An arginine on a loop of the target, a bacterial peptidoglycan-binding protein, is the most distinctive residue of this site: both the first helix and the first strand of an 80-residue minibinder reach it. All structures and changes in binding described here are computational predictions, and none has been checked by measurement.

Target sequence: MEPGHMPAPNPHTALGASVGNEQTNAHADILWVKQALRDLGRYNPQRETLPFIDRMLLEAVRAYQRDRGLRVDGLLRPGGPTEACLRVECARVPRRPLP

Starting binder: QSEEEKELQIKQRILSLKLMEMEKKLGPGAKVQSFDVEDEIFFVDIKVPKEVVEEAERLKNLIETQLPFLGAKIVIIEKQ

Predicted complex (target, then binder):
């Protein structure tokens, strides 16, 4: 990329804080994780998506970690291995909007 | 989408707005720890610093008395 070139806007960013049980769980971070797992077909809520943790989300995080050989702790740290895996995989699939 | 599901979604939205208001009123140490729906009942855990437990209980009771149609089970959990 040439200096000064502005890339197209990225619809998601790295987590601002940790996500998981007893973590900061910033509203934007919760929605990012929900959207990422939705894109991979792993989080399929039937109702309007809220910026709060729910059991379905935590189960999806743990199942994803298990399937990818990550530490199965239900946690995502900013820039950590679970977030990085999600970012790489989501870049390769079309977005599935949250309800 | 059935009328029952539409009603549940409306209730969920109303409750979520009230929970966000609670977080703001109680300060940055207060957080909705979980939000789940089972059998059309909302189960909500809210974790708060010791200093605001009494206010959190008051706000919870206001929701339960003013909006009983929501069918919410709200539990206030004191941070240790």
């Amino acid at each position: 990329m040439e200096p000064g070139h502005m890339p197209a806007p990225n619809p998601h960013t790295a987590l601002g804080a940790s996500v998981g049980n007893e973590q900061t769980n910033a509203h934007a971070d919760i929605l990012w994780v929900k959207q990422a797992l939705r894109d991979l077909g792993r989080y399929n809520p039937q109702r309007e998506t809220l910026p709060f943790i729910d059991r379905m989300l935590l189960e999806a995080v743990r199942a994803y970690q298990r399937d990818r050989g990550l530490r199965v702790d239900g946690l995502l740290r900013p820039g950590g291995p679970t977030e990085a895996c999600l970012r790489v995989e989501c870049a390769r699939v079309p977005r599935r909007p949250l309800p | 989408q059935s009328e029952e599901e539409k009603e549940l979604q409306i209730k969920q939205r109303i409750l979520s707005l009230k929970l966000m208001e609670m977080e703001k009123k109680l300060g940055p140490g207060a957080k909705v720890q979980s939000f789940d729906v089972e059998d059309e009942i909302f189960f909500v855990d809210i974790k708060v610093p010791k200093e605001v437990v009494e206010e959190a209980e008051r706000l919870k009771n206001l929701i339960e008395t003013q909006l009983p149609f929501l069918g919410a089970k709200i539990v206030i959990i004191e941070k240790q």

The arginine is target R47. The binder's first helix also lies along target E48, L50, P51 and F52, while its first strand pairs with the backbone of target I53 and reaches target E22, N25, D54 and R55. Each variant mutates the best design so far and is compared with it.

## Variant 1: F43N

Binder F43, on the second strand, has no lasting contact with the target. F43N is predicted to render the binder neither more nor less potent. The asparagine also stays out of the interface, which probably explains the indifference. F43 is kept.

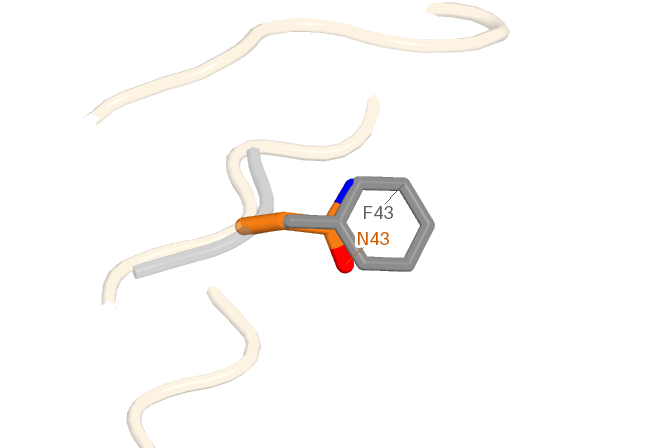
F43N, with the old side chain in gray and the new in orange; target residues, blue in close-ups, are too distant to appear here. In every panel, a dashed line is a polar contact in that particular model; the discussion ignores those that don't recur across predictions.

## Variant 2: Q12V

Binder Q12, on the first helix, rests against target R47 and L50 and hydrogen-bonds to R47 and the backbone of target E48. Carrying Q12V, the binder is expected to be far weaker than the best design so far. No reliable bound arrangement emerges. Valine is shorter and has no polar group, so the loss of those bonds is a plausible cause. Q12 stays.

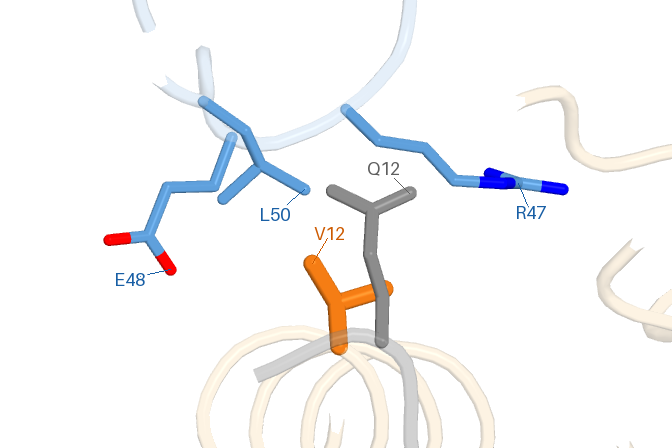
Q12V beside target R47, E48 and L50.

## Variant 3: D36M

Binder D36, on the first strand, lies against target D54, despite their like charges, and target R55, with which it forms a salt bridge and a hydrogen bond to the backbone. Variant D36M leads to a large predicted affinity loss. The complex cannot be modelled with confidence, but methionine's inability to make those polar bonds may outweigh any relief of repulsion. D36 stays.

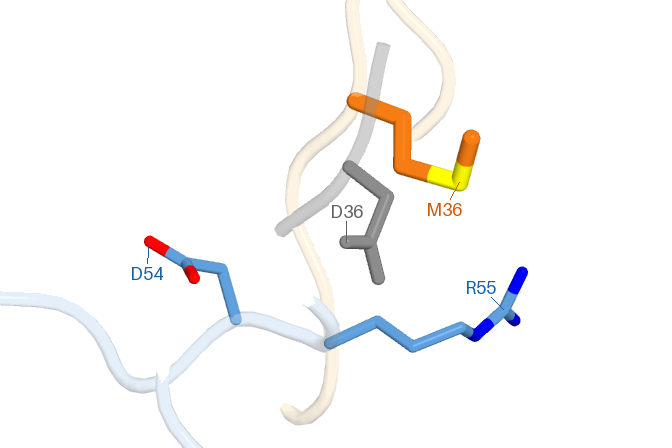
D36M beside target D54 and R55.

## Variant 4: Q12K+V32A

Binder Q12 meets target R47, E48 and L50, while V32, on the first strand, leans on target F52. For the Q12K+V32A variant, modelled binding deteriorates sharply. The binder's placement becomes uncertain. Lysine would bring positive charge close to target R47 and alanine would cover less of F52, so either could contribute. Neither is kept.

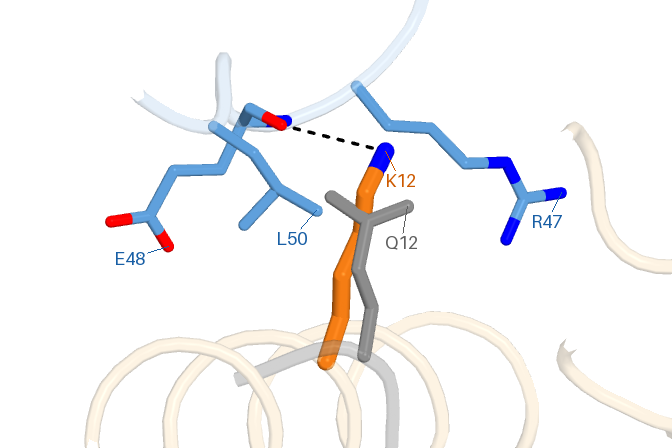
Q12K with target R47, E48 and L50.

## Variant 5: S16M+F35Y+D36L

Binder S16, on the first helix, touches target L50. On the first strand, F35 sits against target L50 and F52 and bonds backbone to backbone with target I53, while D36 meets target D54 and R55. If given S16M+F35Y+D36L, the binder is expected to bind much worse. There is no trustworthy complex to inspect. Judging by D36M, losing the aspartate could suffice, though the other mutations may add to the damage. All are dropped.

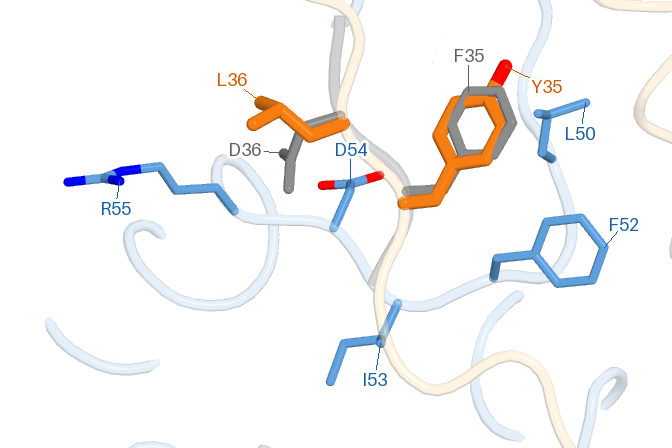
F35Y and D36L among target L50, F52, I53, D54 and R55.

## Variant 6: Q9D+S34E

Binder Q9, on the first helix, rests on target R47, and S34, on the first strand, grazes target I53. The Q9D+S34E variant's predicted binding outperforms the best design so far. D9 only brushes target R47, and E34 lies loosely by target I53, D54, R55 and L58. These contacts explain little, although added negative charge near the arginines may help. Both mutations are carried forward, their separate effects unknown.

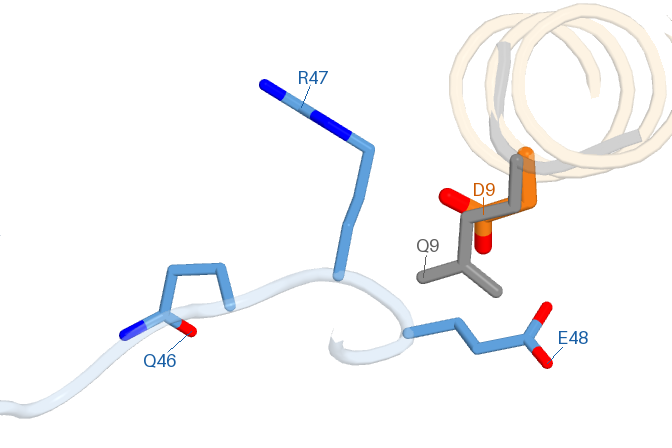
Q9D near target Q46, R47 and E48.

## Variant 7: V37E

Binder V37, on the first strand, now makes only glancing contact with target R47. V37E is predicted to render the binder more potent. The glutamate forms a salt bridge with R47, and binder E34 settles against target I53. A longer, acidic side chain probably suits the position because it can reach the arginine's charged tip. V37E is carried forward.

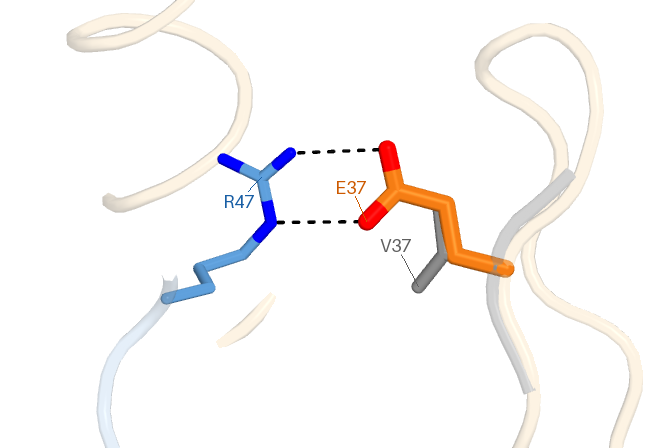
V37E next to target R47.

## Variant 8: E5S+D9N

On the first helix, binder E5 and D9 both form salt bridges with target R47 at this stage, and E5 adds a backbone hydrogen bond. Carrying E5S+D9N, the binder is predicted to be about as strong as the best design so far. Both new side chains hydrogen-bond to R47 and the backbone bond survives. Neutral polar partners may be enough here, perhaps because binder E37 still supplies a countercharge. Neither mutation is adopted.

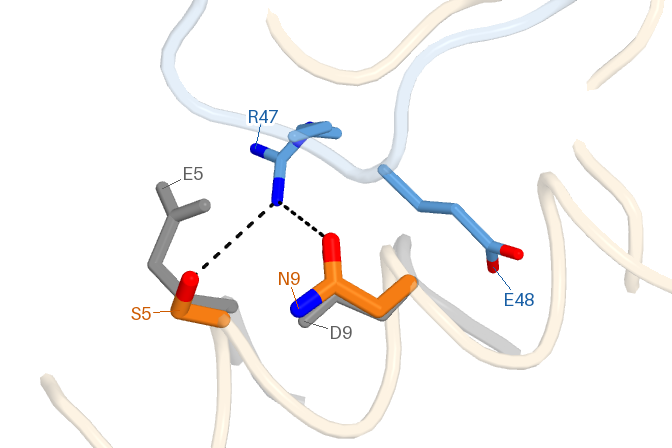
E5S+D9N with target R47 and E48.

## Variant 9: K31A

Binder K31, on the first strand, lies against target N25 and hydrogen-bonds to its backbone. Variant K31A gives a large loss of predicted affinity. Alanine scarcely reaches target T24, N25 and F52, and the binder shifts. Its L8, D9 and Q12 lose contacts with target R47, while its E5 and D9 turn to target R55. The cost may come from this rearrangement more than from the local contact. K31 stays.

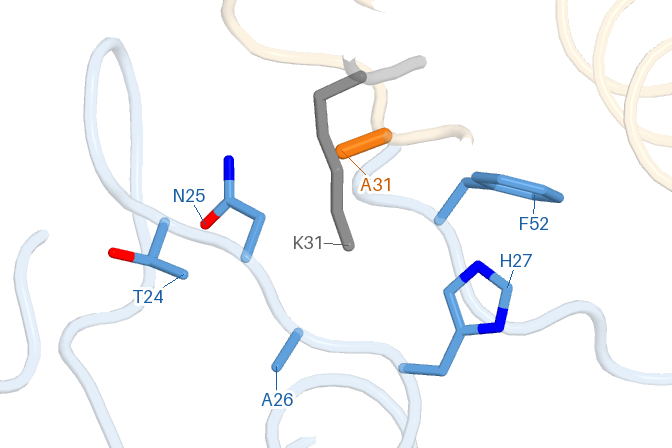
K31A near target T24, N25, H27 and F52.

## Variant 10: E5L+L8I

Binder E5 pairs its charge with target R47, and L8, a helical turn away, presses against the same arginine. For the E5L+L8I variant, computed binding persists about unchanged. L5 hardly meets R47, but I8 preserves the packing. Binder Q12 stops resting on R47, and binder D36 loses its salt bridge to target R55, suggesting that these contacts, like the charge of E5, can be spared. The mutations are not kept.

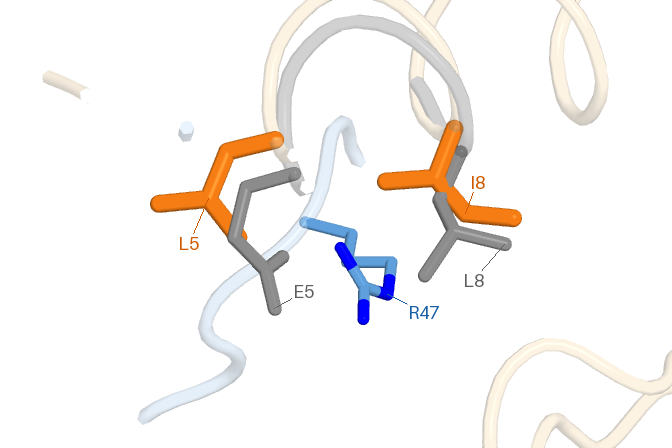
E5L+L8I around target R47.

## Variant 11: S16Y+Q33E+Q66K

Binder S16 touches target L50, Q33 on the first strand now hydrogen-bonds to target N21, and Q66 on the second helix has no stable target partner. If given S16Y+Q33E+Q66K, the binder is predicted to bind better.

Y16 spreads across target L50, P51 and F52. E33 bonds to the backbone of target E22 despite their like charges, and K66 remains unengaged. Binder L19, M20 and E23 give up contacts with target F52, P51 and H27, respectively. An aromatic ring covering the nonpolar patch is a plausible source of the predicted gain, but no variant isolates it. All three mutations are carried forward.

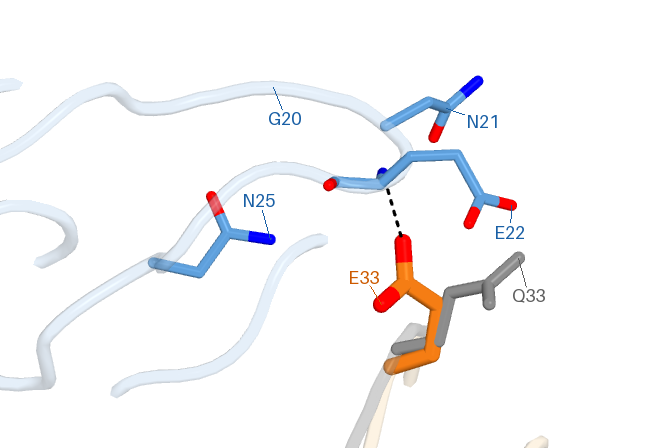
Q33E beside target G20, N21, E22 and N25.

## Variant 12: F35P

Binder F35 nestles against target L50 and F52 and pairs its backbone with target I53. The F35P variant's predicted binding falls far short of the best design so far. No dependable binding mode is found. Proline lacks both the aromatic ring and a backbone NH, and fits strands poorly, so it probably disrupts packing and pairing together. F35 stays.

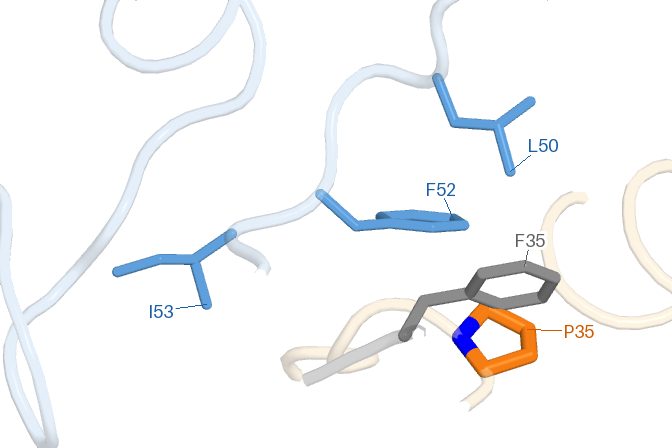
F35P with target L50, F52 and I53.

## Variant 13: E33Q+D36P+E38K

Along the binder's first strand, E33 bonds to the backbone of target E22, D36 meets target D54 and R55, and E38 forms a salt bridge with R55. E33Q+D36P+E38K is predicted to render the binder far less potent. The new contacts cannot be assigned reliably. Proline may distort the strand and lysine may repel target R55, but their effects cannot be separated. All are dropped.

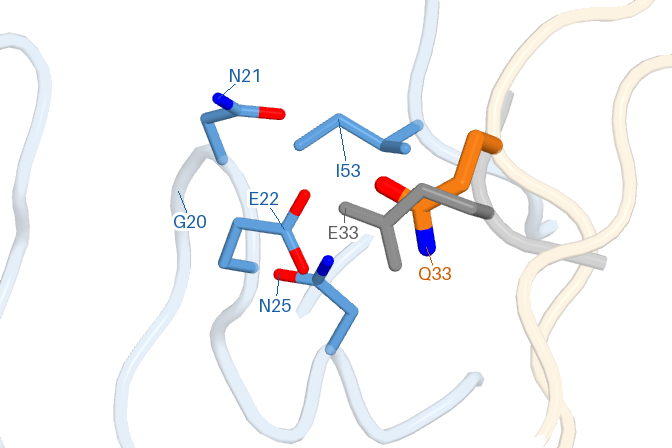
E33Q near target N21, E22, N25 and I53.

## Variant 14: E5W+Q12I

Binder E5 has a salt bridge to target R47, while Q12 lies against target R47 and L50 and bonds to the backbone of target E48. Carrying E5W+Q12I, the binder is expected to be much weaker than the best design so far. W5 finds no steady partner, and I12 keeps the packing without the hydrogen bond. Binder D9 loses its bridge to R47, and binder K31 moves from target N25 to Q23 and T24. Position 5 has tolerated other replacements, so suspicion falls on Q12I, though bulky tryptophan may contribute. Neither is kept.

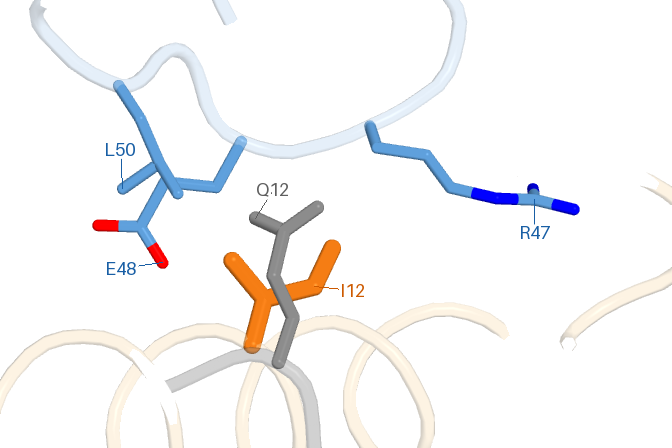
Q12I beside target R47, E48 and L50.

## Variant 15: L8F+E33I+F35M

Binder L8 rests on target R47, E33 bonds to the backbone of target E22, and F35 engages target L50, F52 and I53. Variant L8F+E33I+F35M brings a large predicted affinity loss. F8 and M35 retain their predecessors' contacts, while I33 only skims target E22 and I53. Binder Y16 gains contact with target H27, but binder E5 and D9 lose their bridges to R47, and D9 approaches the like-charged target E48. Poorer charge pairing may contribute, though no single mutation can be blamed. All are dropped.

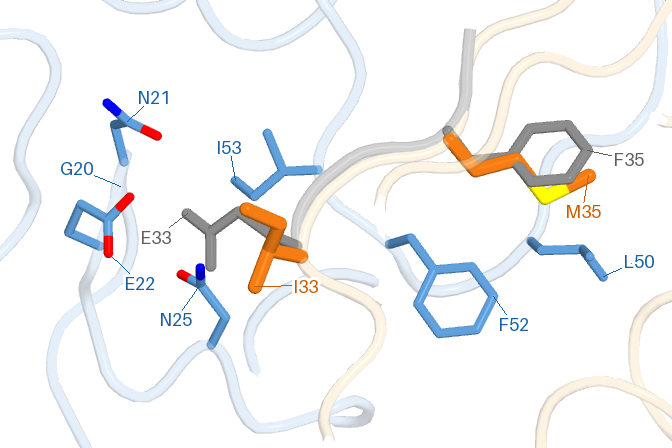
E33I and F35M among target E22, N25, L50, F52 and I53.

## Variant 16: L8S+K31T

Binder L8 lies against target R47, and K31 touches and hydrogen-bonds to target N25. For the L8S+K31T variant, predicted binding remains about the same. S8 hardly reaches R47, T31 has no persistent target contact, and binder E5 loses its salt bridge. The N25 contact therefore seems dispensable, and its loss alone is unlikely to explain K31A. Threonine may support the strand better than alanine does. Neither mutation is adopted.

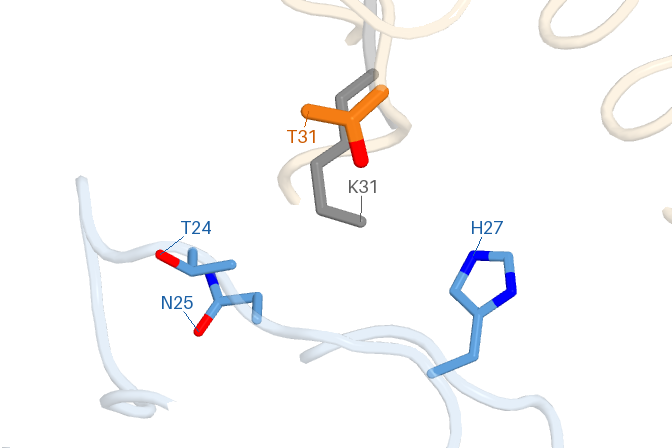
K31T near target T24, N25 and H27.

## The resulting design

The best design overall is variant 11, which carries Q9D+S16Y+Q33E+S34E+V37E+Q66K. It is predicted to bind far better than the start, with a confidently modelled interface.

Final binder: QSEEEKELDIKQRILYLKLMEMEKKLGPGAKVEEFDEEDEIFFVDIKVPKEVVEEAERLKNLIETKLPFLGAKIVIIEKQ

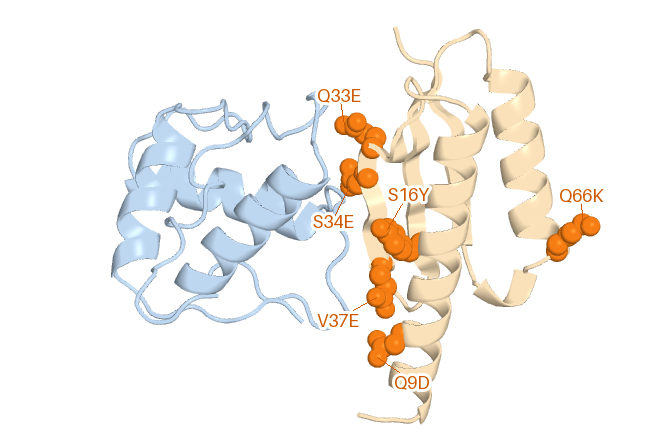
The whole final complex, with the target in pale blue, the binder in pale orange and side chains that differ from the start as orange spheres.

## What this target wants

The predictions favor acidic side chains facing the target's arginines. Glutamate at binder position 37, paired with target R47, gives the only predicted gain traced to a single mutation. Binder E5 and D9 also pair with R47, and binder E38 with target R55. Positions 5, 8 and 9 accept some neutral replacements without a predicted cost.

Over target L50, P51 and F52, the favored design places aromatic and nonpolar side chains: binder Y16, M20, V32 and F35. It also keeps a regular first strand, with F35 bonded to the backbone of target I53. Binder D9, Y16, E33, E34 and K66 are supported only as parts of combinations.

Finally, the predictions favor keeping glutamine at binder position 12 and aspartate at 36, which bond to the backbones of target E48 and R55, along with phenylalanine at 35. Every variant replacing one of these is predicted to bind far worse. The changes to avoid are nonpolar residues at 12 or 36, proline in the pairing strand, alanine at 31 and, less certainly, positive charge facing target R47 or R55.